Researcher: The target is an M23 peptidase domain-containing protein from Actinomycetes.

Target sequence: MHDTHAALAAPTGDGPVPQVAPRGRWMWPLTPRPSVARPFVRPATTWGAGHRGVDLTSSQGSAVRAVDAGVVAHVGVVAGRGTVTVLHRSGLRSTYEPVDPGVAVGDEVGRGQVIGTVSAGGHCLPSTCLHLGALRGTRYLDPMTLLGAARVRLLPLR

Starting minibinder: SKHRRYKRRLQATIIHFQEKHDAAGQLVDHYPDAGDKRRTKHYQARAKALLKILLPLFAERARLDAEDAQ

Backbone model:
Amino acid sequence: MHDTHAALAAPTGDGPVPQVAPRGRWMWPLTPRPSVARPFVRPATTWGAGHRGVDLTSSQGSAVRAVDAGVVAHVGVVAGRGTVTVLHRSGLRSTYEPVDPGVAVGDEVGRGQVIGTVSAGGHCLPSTCLHLGALRGTRYLDPMTLLGAARVRLLPLR
Amino acid sequence: SKHRRYKRRLQATIIHFQEKHDAAGQLVDHYPDAGDKRRTKHYQARAKALLKILLPLFAERARLDAEDAQ
Repeated sequence: MHDTHAALAAPTGDGPVPQVAPRGRWMWPLTPRPSVARPFVRPATTWGAGHRGVDLTSSQGSAVRAVDAGVVAHVGVVAGRGTVTVLHRSGLRSTYEPVDPGVAVGDEVGRGQVIGTVSAGGHCLPSTCLHLGALRGTRYLDPMTLLGAARVRLLPLR
Repeated sequence: SKHRRYKRRLQATIIHFQEKHDAAGQLVDHYPDAGDKRRTKHYQARAKALLKILLPLFAERARLDAEDAQ
């Protein structure tokens, strides 16, 4: 006698959550994978000198892709450069500049969806680069900890 | 529910000021590279002022989140 039952709906603390989309894992916003022209440098003081993102080598006109699924929270101009911000379900925000936007505020975007193209006039002059920022609240994070990384359990590989 | 609607409105307000804060932060990075100390200080002050707006909003959101977690 062999009784087969449907699994009981008594989850012990790990129900199906939106974390199925990797919360801490971003894809690269440029293809092929770019070099890092300028790394993240956390400011010594809250508003001191630093670098609040990473600068990725690129060419003007290159497609810029959302690092993760989300909603476009901002499209605008900062110091003459087009900027896009995406709010992700994780609560993280990603920022992209300089971008000629292909999206509008309120648009839902998928992971890897084109959101615009790299424009001229970024802060890698005379070179062209894409600045990628990562934020939670007002706290800047190093995007390299999110890009291409496996889940957090791989962090101490050295 | 009315609670969820309030939280959505609070979150929208937070995002509005976060966008302004982020723009100021990008300009804080931009102007030292260009050697423009005057504009650097200006956008540092702007970012600081925006943080003063955001802190009570973050505290309210944290309070509501704690209530939801029971």

Modeller: The structures and binding effects discussed here are all predicted rather than measured.

Researcher: What does the binder edit E19N do?

Modeller: It is predicted to stabilize the complex and becomes the current lead. The starting design has no reliable placement on the target, whereas N19, in the binder's first helix, rests against target H74. Removing the negative charge may be what suits this patch.

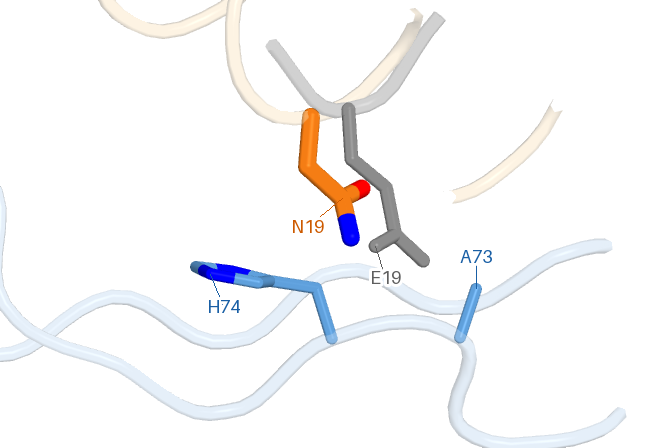
E19N beside target A73 and H74, with the old side chain gray, the new one orange and target residues blue. Each close-up shows one of several predicted models, with close polar atoms joined by dashes; the text follows the consensus of the predictions, so the two can differ.

Researcher: Keeping N19, what about H21P?

Modeller: That variant is expected to be a far weaker binder. H21 lies against target T138 and Y140, and with proline the binder has no dependable position. Proline lacks the backbone NH needed within a helix, so it probably distorts the first helix as well as removing the ring's contacts.

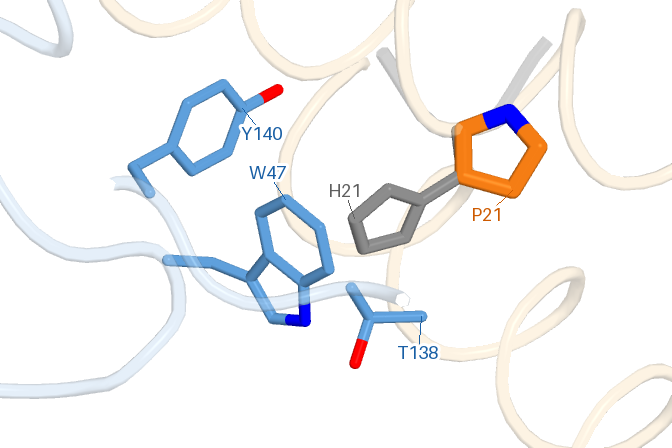
H21P with target W47, T138 and Y140.

Researcher: And L27Y?

Modeller: It is predicted to destabilize the complex, so leucine stays. L27 touches target V78. Tyrosine keeps that contact, reaches target A79 and hydrogen-bonds to its backbone. These added contacts do not explain the setback.

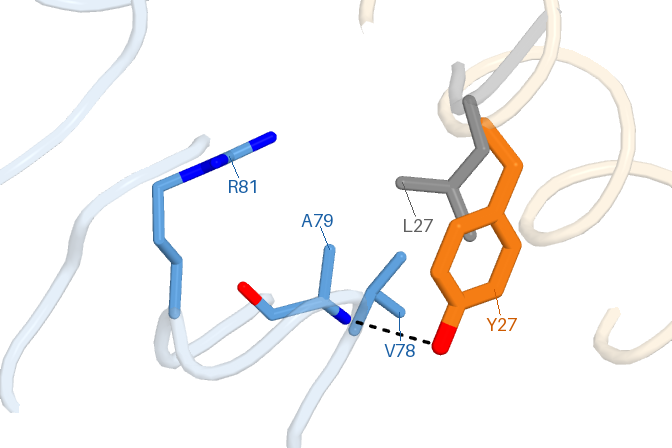
L27Y near target V78, A79 and R81.

Researcher: How does N19Q compare?

Modeller: Predicted stability is about the same, and N19 is retained. Glutamine still sits against target H74, adding hydrogen bonds to it and to the target's A73 backbone. Since glutamine is as long as the original glutamate, neutrality seems to matter more here than length.

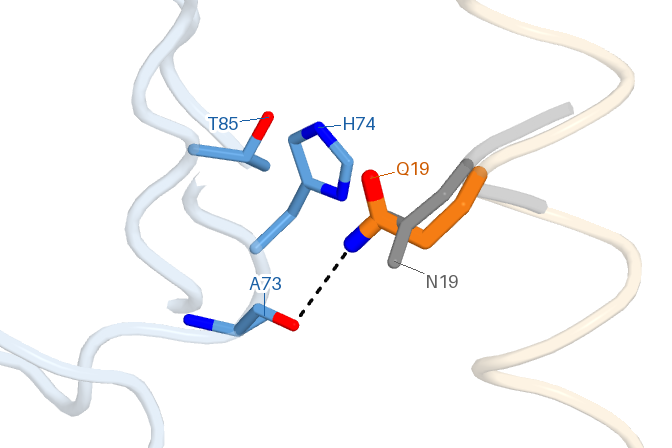
N19Q alongside target A73, H74 and T85.

Researcher: Suppose N19Q comes with Q26I and L27F.

Modeller: A weaker binder is expected, with no clear docking position. In the current lead, N19 meets target H74, L27 meets target V78, and Q26 grazes a partly polar target patch including E97 and H131. N19Q was tolerated alone, so suspicion falls on the other edits, whose effects cannot be separated.

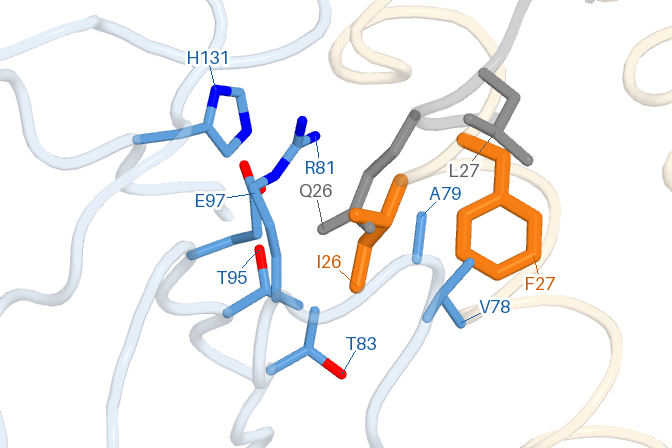
Q26I and L27F with target residues including V78, A79, E97 and H131.

Researcher: What happens with D29A?

Modeller: It is predicted to destabilize the complex greatly. D29 nestles against the target loop at H51 and R52, hydrogen-bonding to the R52 backbone and forming a salt bridge with its side chain. Alanine's methyl group can make neither polar interaction, which probably explains why the variant has no settled placement.

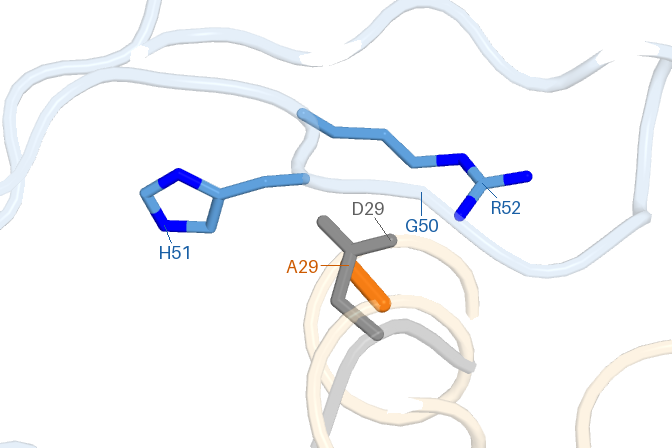
D29A laid onto the earlier design's pose, beside target G50, H51 and R52.

Researcher: What about A23L?

Modeller: This is expected to be a weaker binder. A23 sits against target V78, and with leucine the docking becomes uncertain. The helix may pass too close to that strand to accommodate a larger side chain.

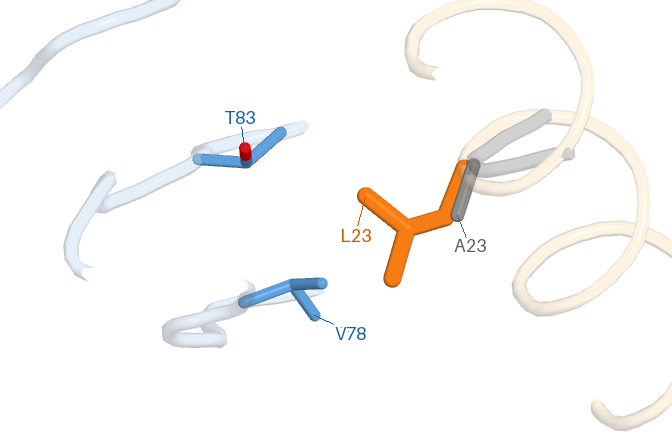
A23L near target V78 and T83.

Researcher: And L51H, in the binder's second helix?

Modeller: It is predicted to stabilize the complex greatly and joins N19 in the current lead. Leucine simply touched target T138. The binder's new H51 hydrogen-bonds to T138 and lies against target W47, suggesting that a polar ring suits a site offering both a hydroxyl and an aromatic surface. Elsewhere, binder Q26 gains a hydrogen bond to target E97, and binder D29 gains contact with target G50.

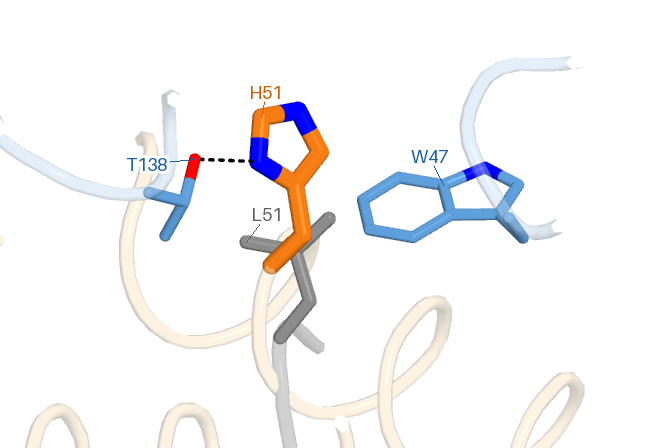
L51H with target W47 and T138.

Researcher: How do I14Y, Q18Y and N19H fare together?

Modeller: The expected result is a far weaker binder that cannot be placed reliably. In the current lead, I14 has no lasting target contact, Q18 hydrogen-bonds to target R93, and N19 touches target H74 while bonding to the A73 backbone. Bulky rings may disrupt those amide contacts, but no single edit can be blamed.

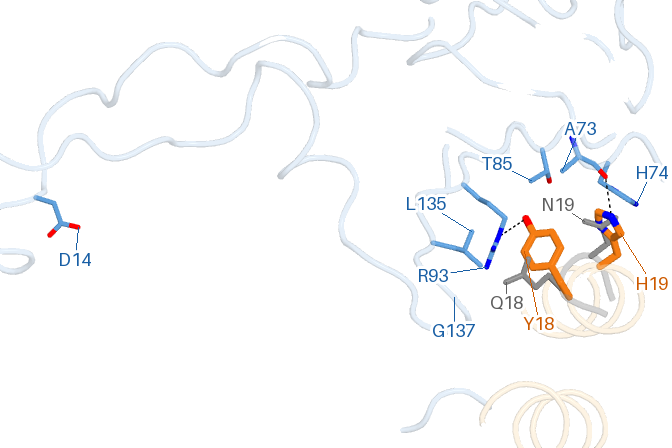
Q18Y and N19H among target residues including A73, H74 and R93.

Researcher: What of D29R, Q44M and L54A?

Modeller: Together they are predicted to destabilize the complex severely, leaving its arrangement unresolved. D29R puts a positive charge where aspartate paired with target R52, so repulsion is plausible. However, the other edits also replace contact residues: Q44 touches target W47, and L54 touches target T138.

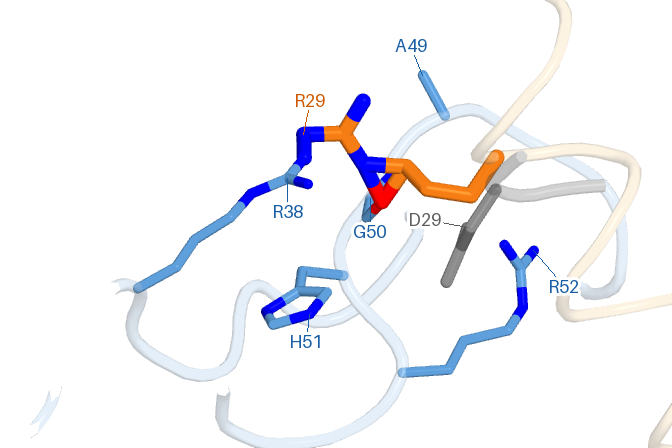
D29R with target R38, A49, G50, H51 and R52.

Researcher: What does L55M do?

Modeller: Predicted binding is essentially unchanged, so the current lead stands. Neither side chain makes a persistent target contact from this second-helix position, which fits the indifference.

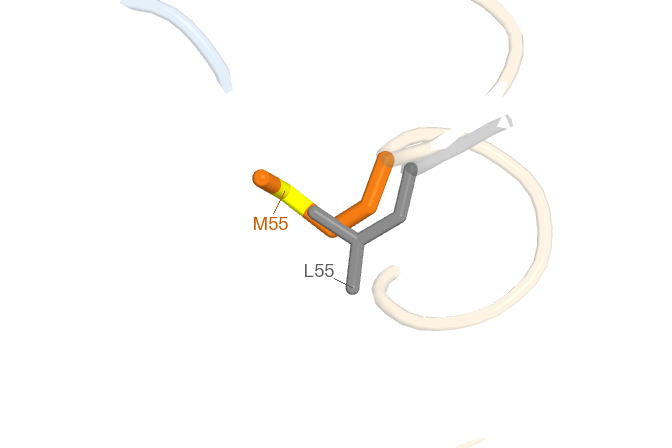
L55M, with no target residue close enough to be drawn.

Researcher: And D29I?

Modeller: It is expected to be a far weaker binder, lacking a dependable bound position. Aspartate hydrogen-bonds to the target backbone at G50 and R52 and pairs with the R52 charge. Isoleucine supplies only hydrophobic bulk. Taken with alanine, this suggests that the loop needs a polar partner, and filling the space is insufficient.

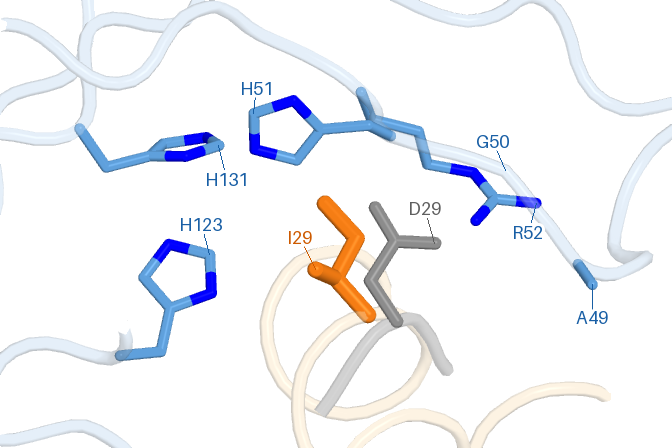
D29I near target residues including G50, H51 and R52.

Researcher: How about D22N?

Modeller: The complex is predicted to be about as stable as before, and D22 stays. Asparagine gives up the salt bridge to target R93, keeps touching target L135 and gains a hydrogen bond to target Y140. Binder Q18 and Q26 lose their hydrogen bonds to target R93 and E97, and binder P32 leaves target A49. Either the new bond compensates, or those interactions contribute little.

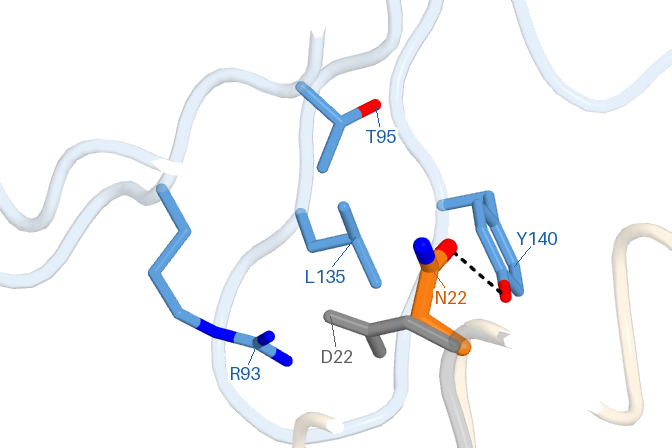
D22N with target R93, T95, L135 and Y140.

Researcher: What follows from Q26T, L55M and F58Y?

Modeller: A stronger binder is expected, and all three edits enter the current lead. Q26 hydrogen-bonded to target E97 and H131, while the shorter threonine rests against target V78, possibly helped by its methyl group. M55 only brushes target T138. F58 touched target G137 and T138, and tyrosine keeps just G137. Binder H30 also gains contact with target A79, while binder P32 loses target A49. L55M alone made no difference, so the other edits are likelier contributors, though neither is isolated.

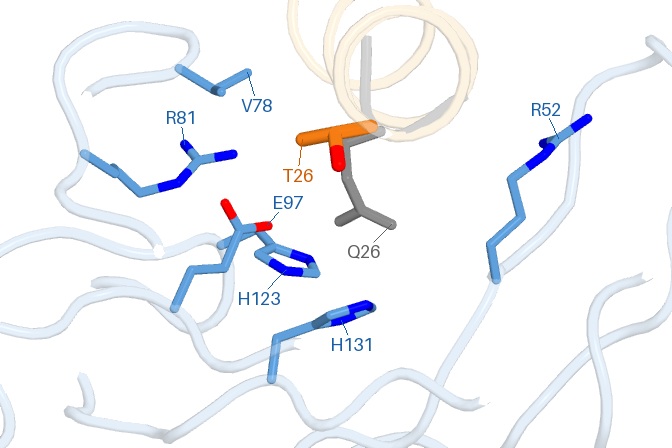
Q26T among target residues including V78, E97 and H131.

Researcher: From there, what about Q18R, A23T and D29N?

Modeller: They are predicted to destabilize the complex. R18 loses the hydrogen bond to target R93 and brings a like charge close to it. T23 still touches target V78. N29 keeps the bond to the target's R52 backbone and reaches target H123 and H131, but loses the salt bridge and the G50 bond. Binder H51 gains packing against target T138, while binder N19 and D22 lose their respective contacts with target A73 and L135. Either charge change could hurt, as could extra bulk at position 23.

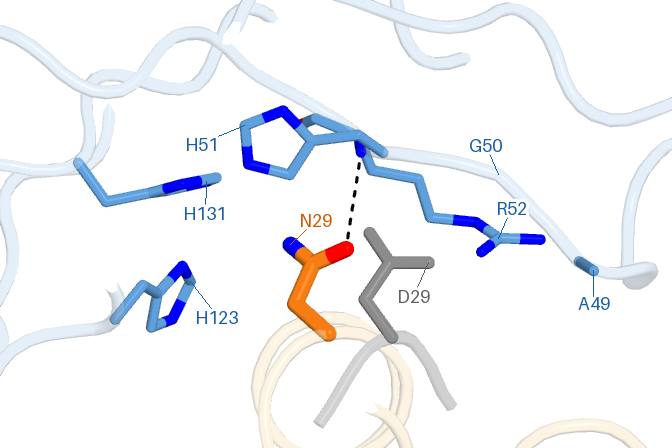
D29N with target residues including G50, R52, H123 and H131.

Researcher: And Q11M, A23V and V28F?

Modeller: That combination is expected to be a weaker binder. Q11 grazed target L87, whereas methionine finds no steady partner. V23 keeps contact with target V78, and F28 adds target W47 to its contact with R52. The binder shifts: its Q44 bonds to the target's W47 backbone, its H30 moves from target A79 to H123, and its D29 loses the bond to target G50. The larger side chains may push the helix out of a better fit.

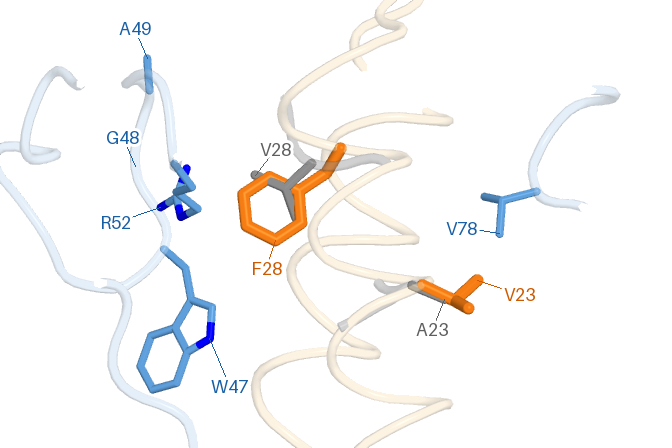
V28F and A23V near target residues including W47, R52 and V78.

Researcher: How do D22E, K48V and D65T compare?

Modeller: They are predicted to destabilize the complex greatly. E22 retains the salt bridge to target R93 and contact with L135, adding a hydrogen bond to target T85. K48 lay against target W47, which valine scarcely reaches, and binder position 65 has no steady contact either way. Binder Q44 gains a bond to the target's W47 backbone, but binder Q18 and D29 lose theirs to target R93 and G50. Poorer coverage of W47 or the longer acid might contribute, though the contacts do not clearly explain so large a loss.

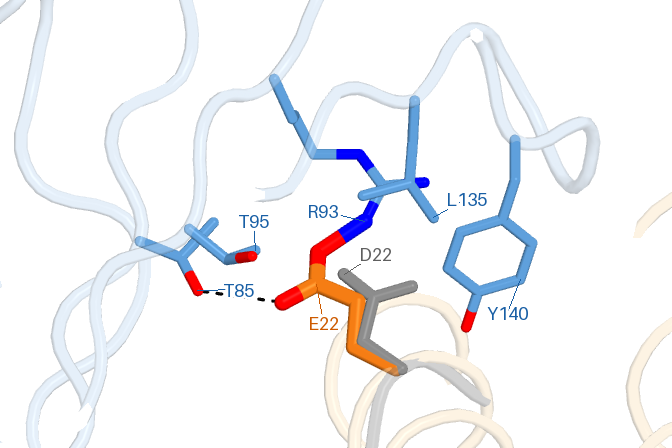
D22E beside target residues including T85, R93 and L135.

Researcher: What about L27V, D29L and L54H?

Modeller: A far weaker binder is expected, with no trustworthy docking position. L27 touched target V78 and A79, L54 touched target T138, and D29 held the target's G50–R52 loop. Losing aspartate could suffice, judging by D29A and D29I, but the other edits may contribute.

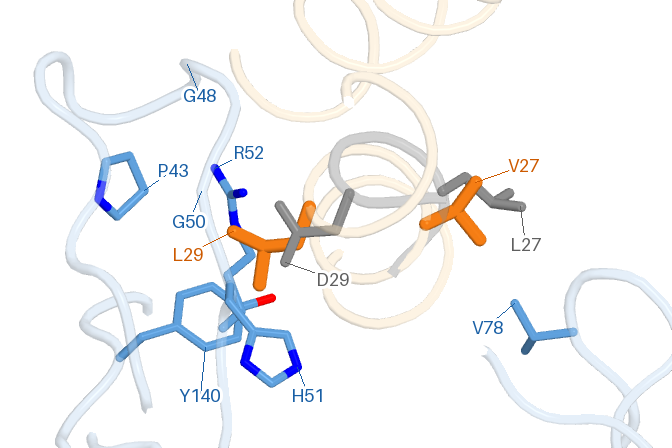
D29L and L27V laid onto the earlier design's pose, with target residues including G50, R52 and V78.

Researcher: Which design comes out best overall?

Modeller: The one carrying E19N, Q26T, L51H, L55M and F58Y. It is expected to be a far stronger binder than the start, and its interface is predicted with confidence.

Its sequence: SKHRRYKRRLQATIIHFQNKHDAAGTLVDHYPDAGDKRRTKHYQARAKALHKILMPLYAERARLDAEDAQ

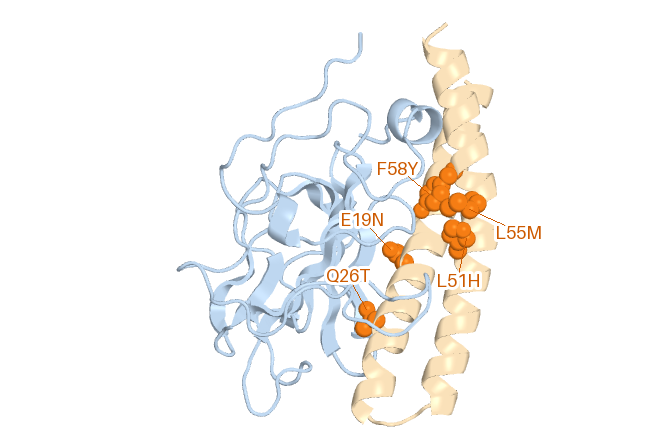
The whole final complex, with the target pale blue, the binder pale orange and side chains that differ from the start as orange spheres.

Researcher: So what does this target want from a binder?

Modeller: The predictions most clearly favor aspartate at binder position 29, engaging the target's G50–R52 loop, and histidine at binder position 51, bridging target W47 and T138. They also favor a neutral amide at 19, beside target H74.

Around target V78 and A79, the favored design uses small A23 and T26 alongside aliphatic L27. Binder Q44, A47 and K48 surround target W47, while binder H21 and L54 meet target T138. Binder Q18 and D22 face target R93, although asparagine serves about equally at 22.

The predictions argue against hydrophobic replacements at 29, proline at 21, leucine at 23 and tyrosine at 27. Positive charges facing target R52 or R93 also look unfavorable, though that evidence comes only from combined edits.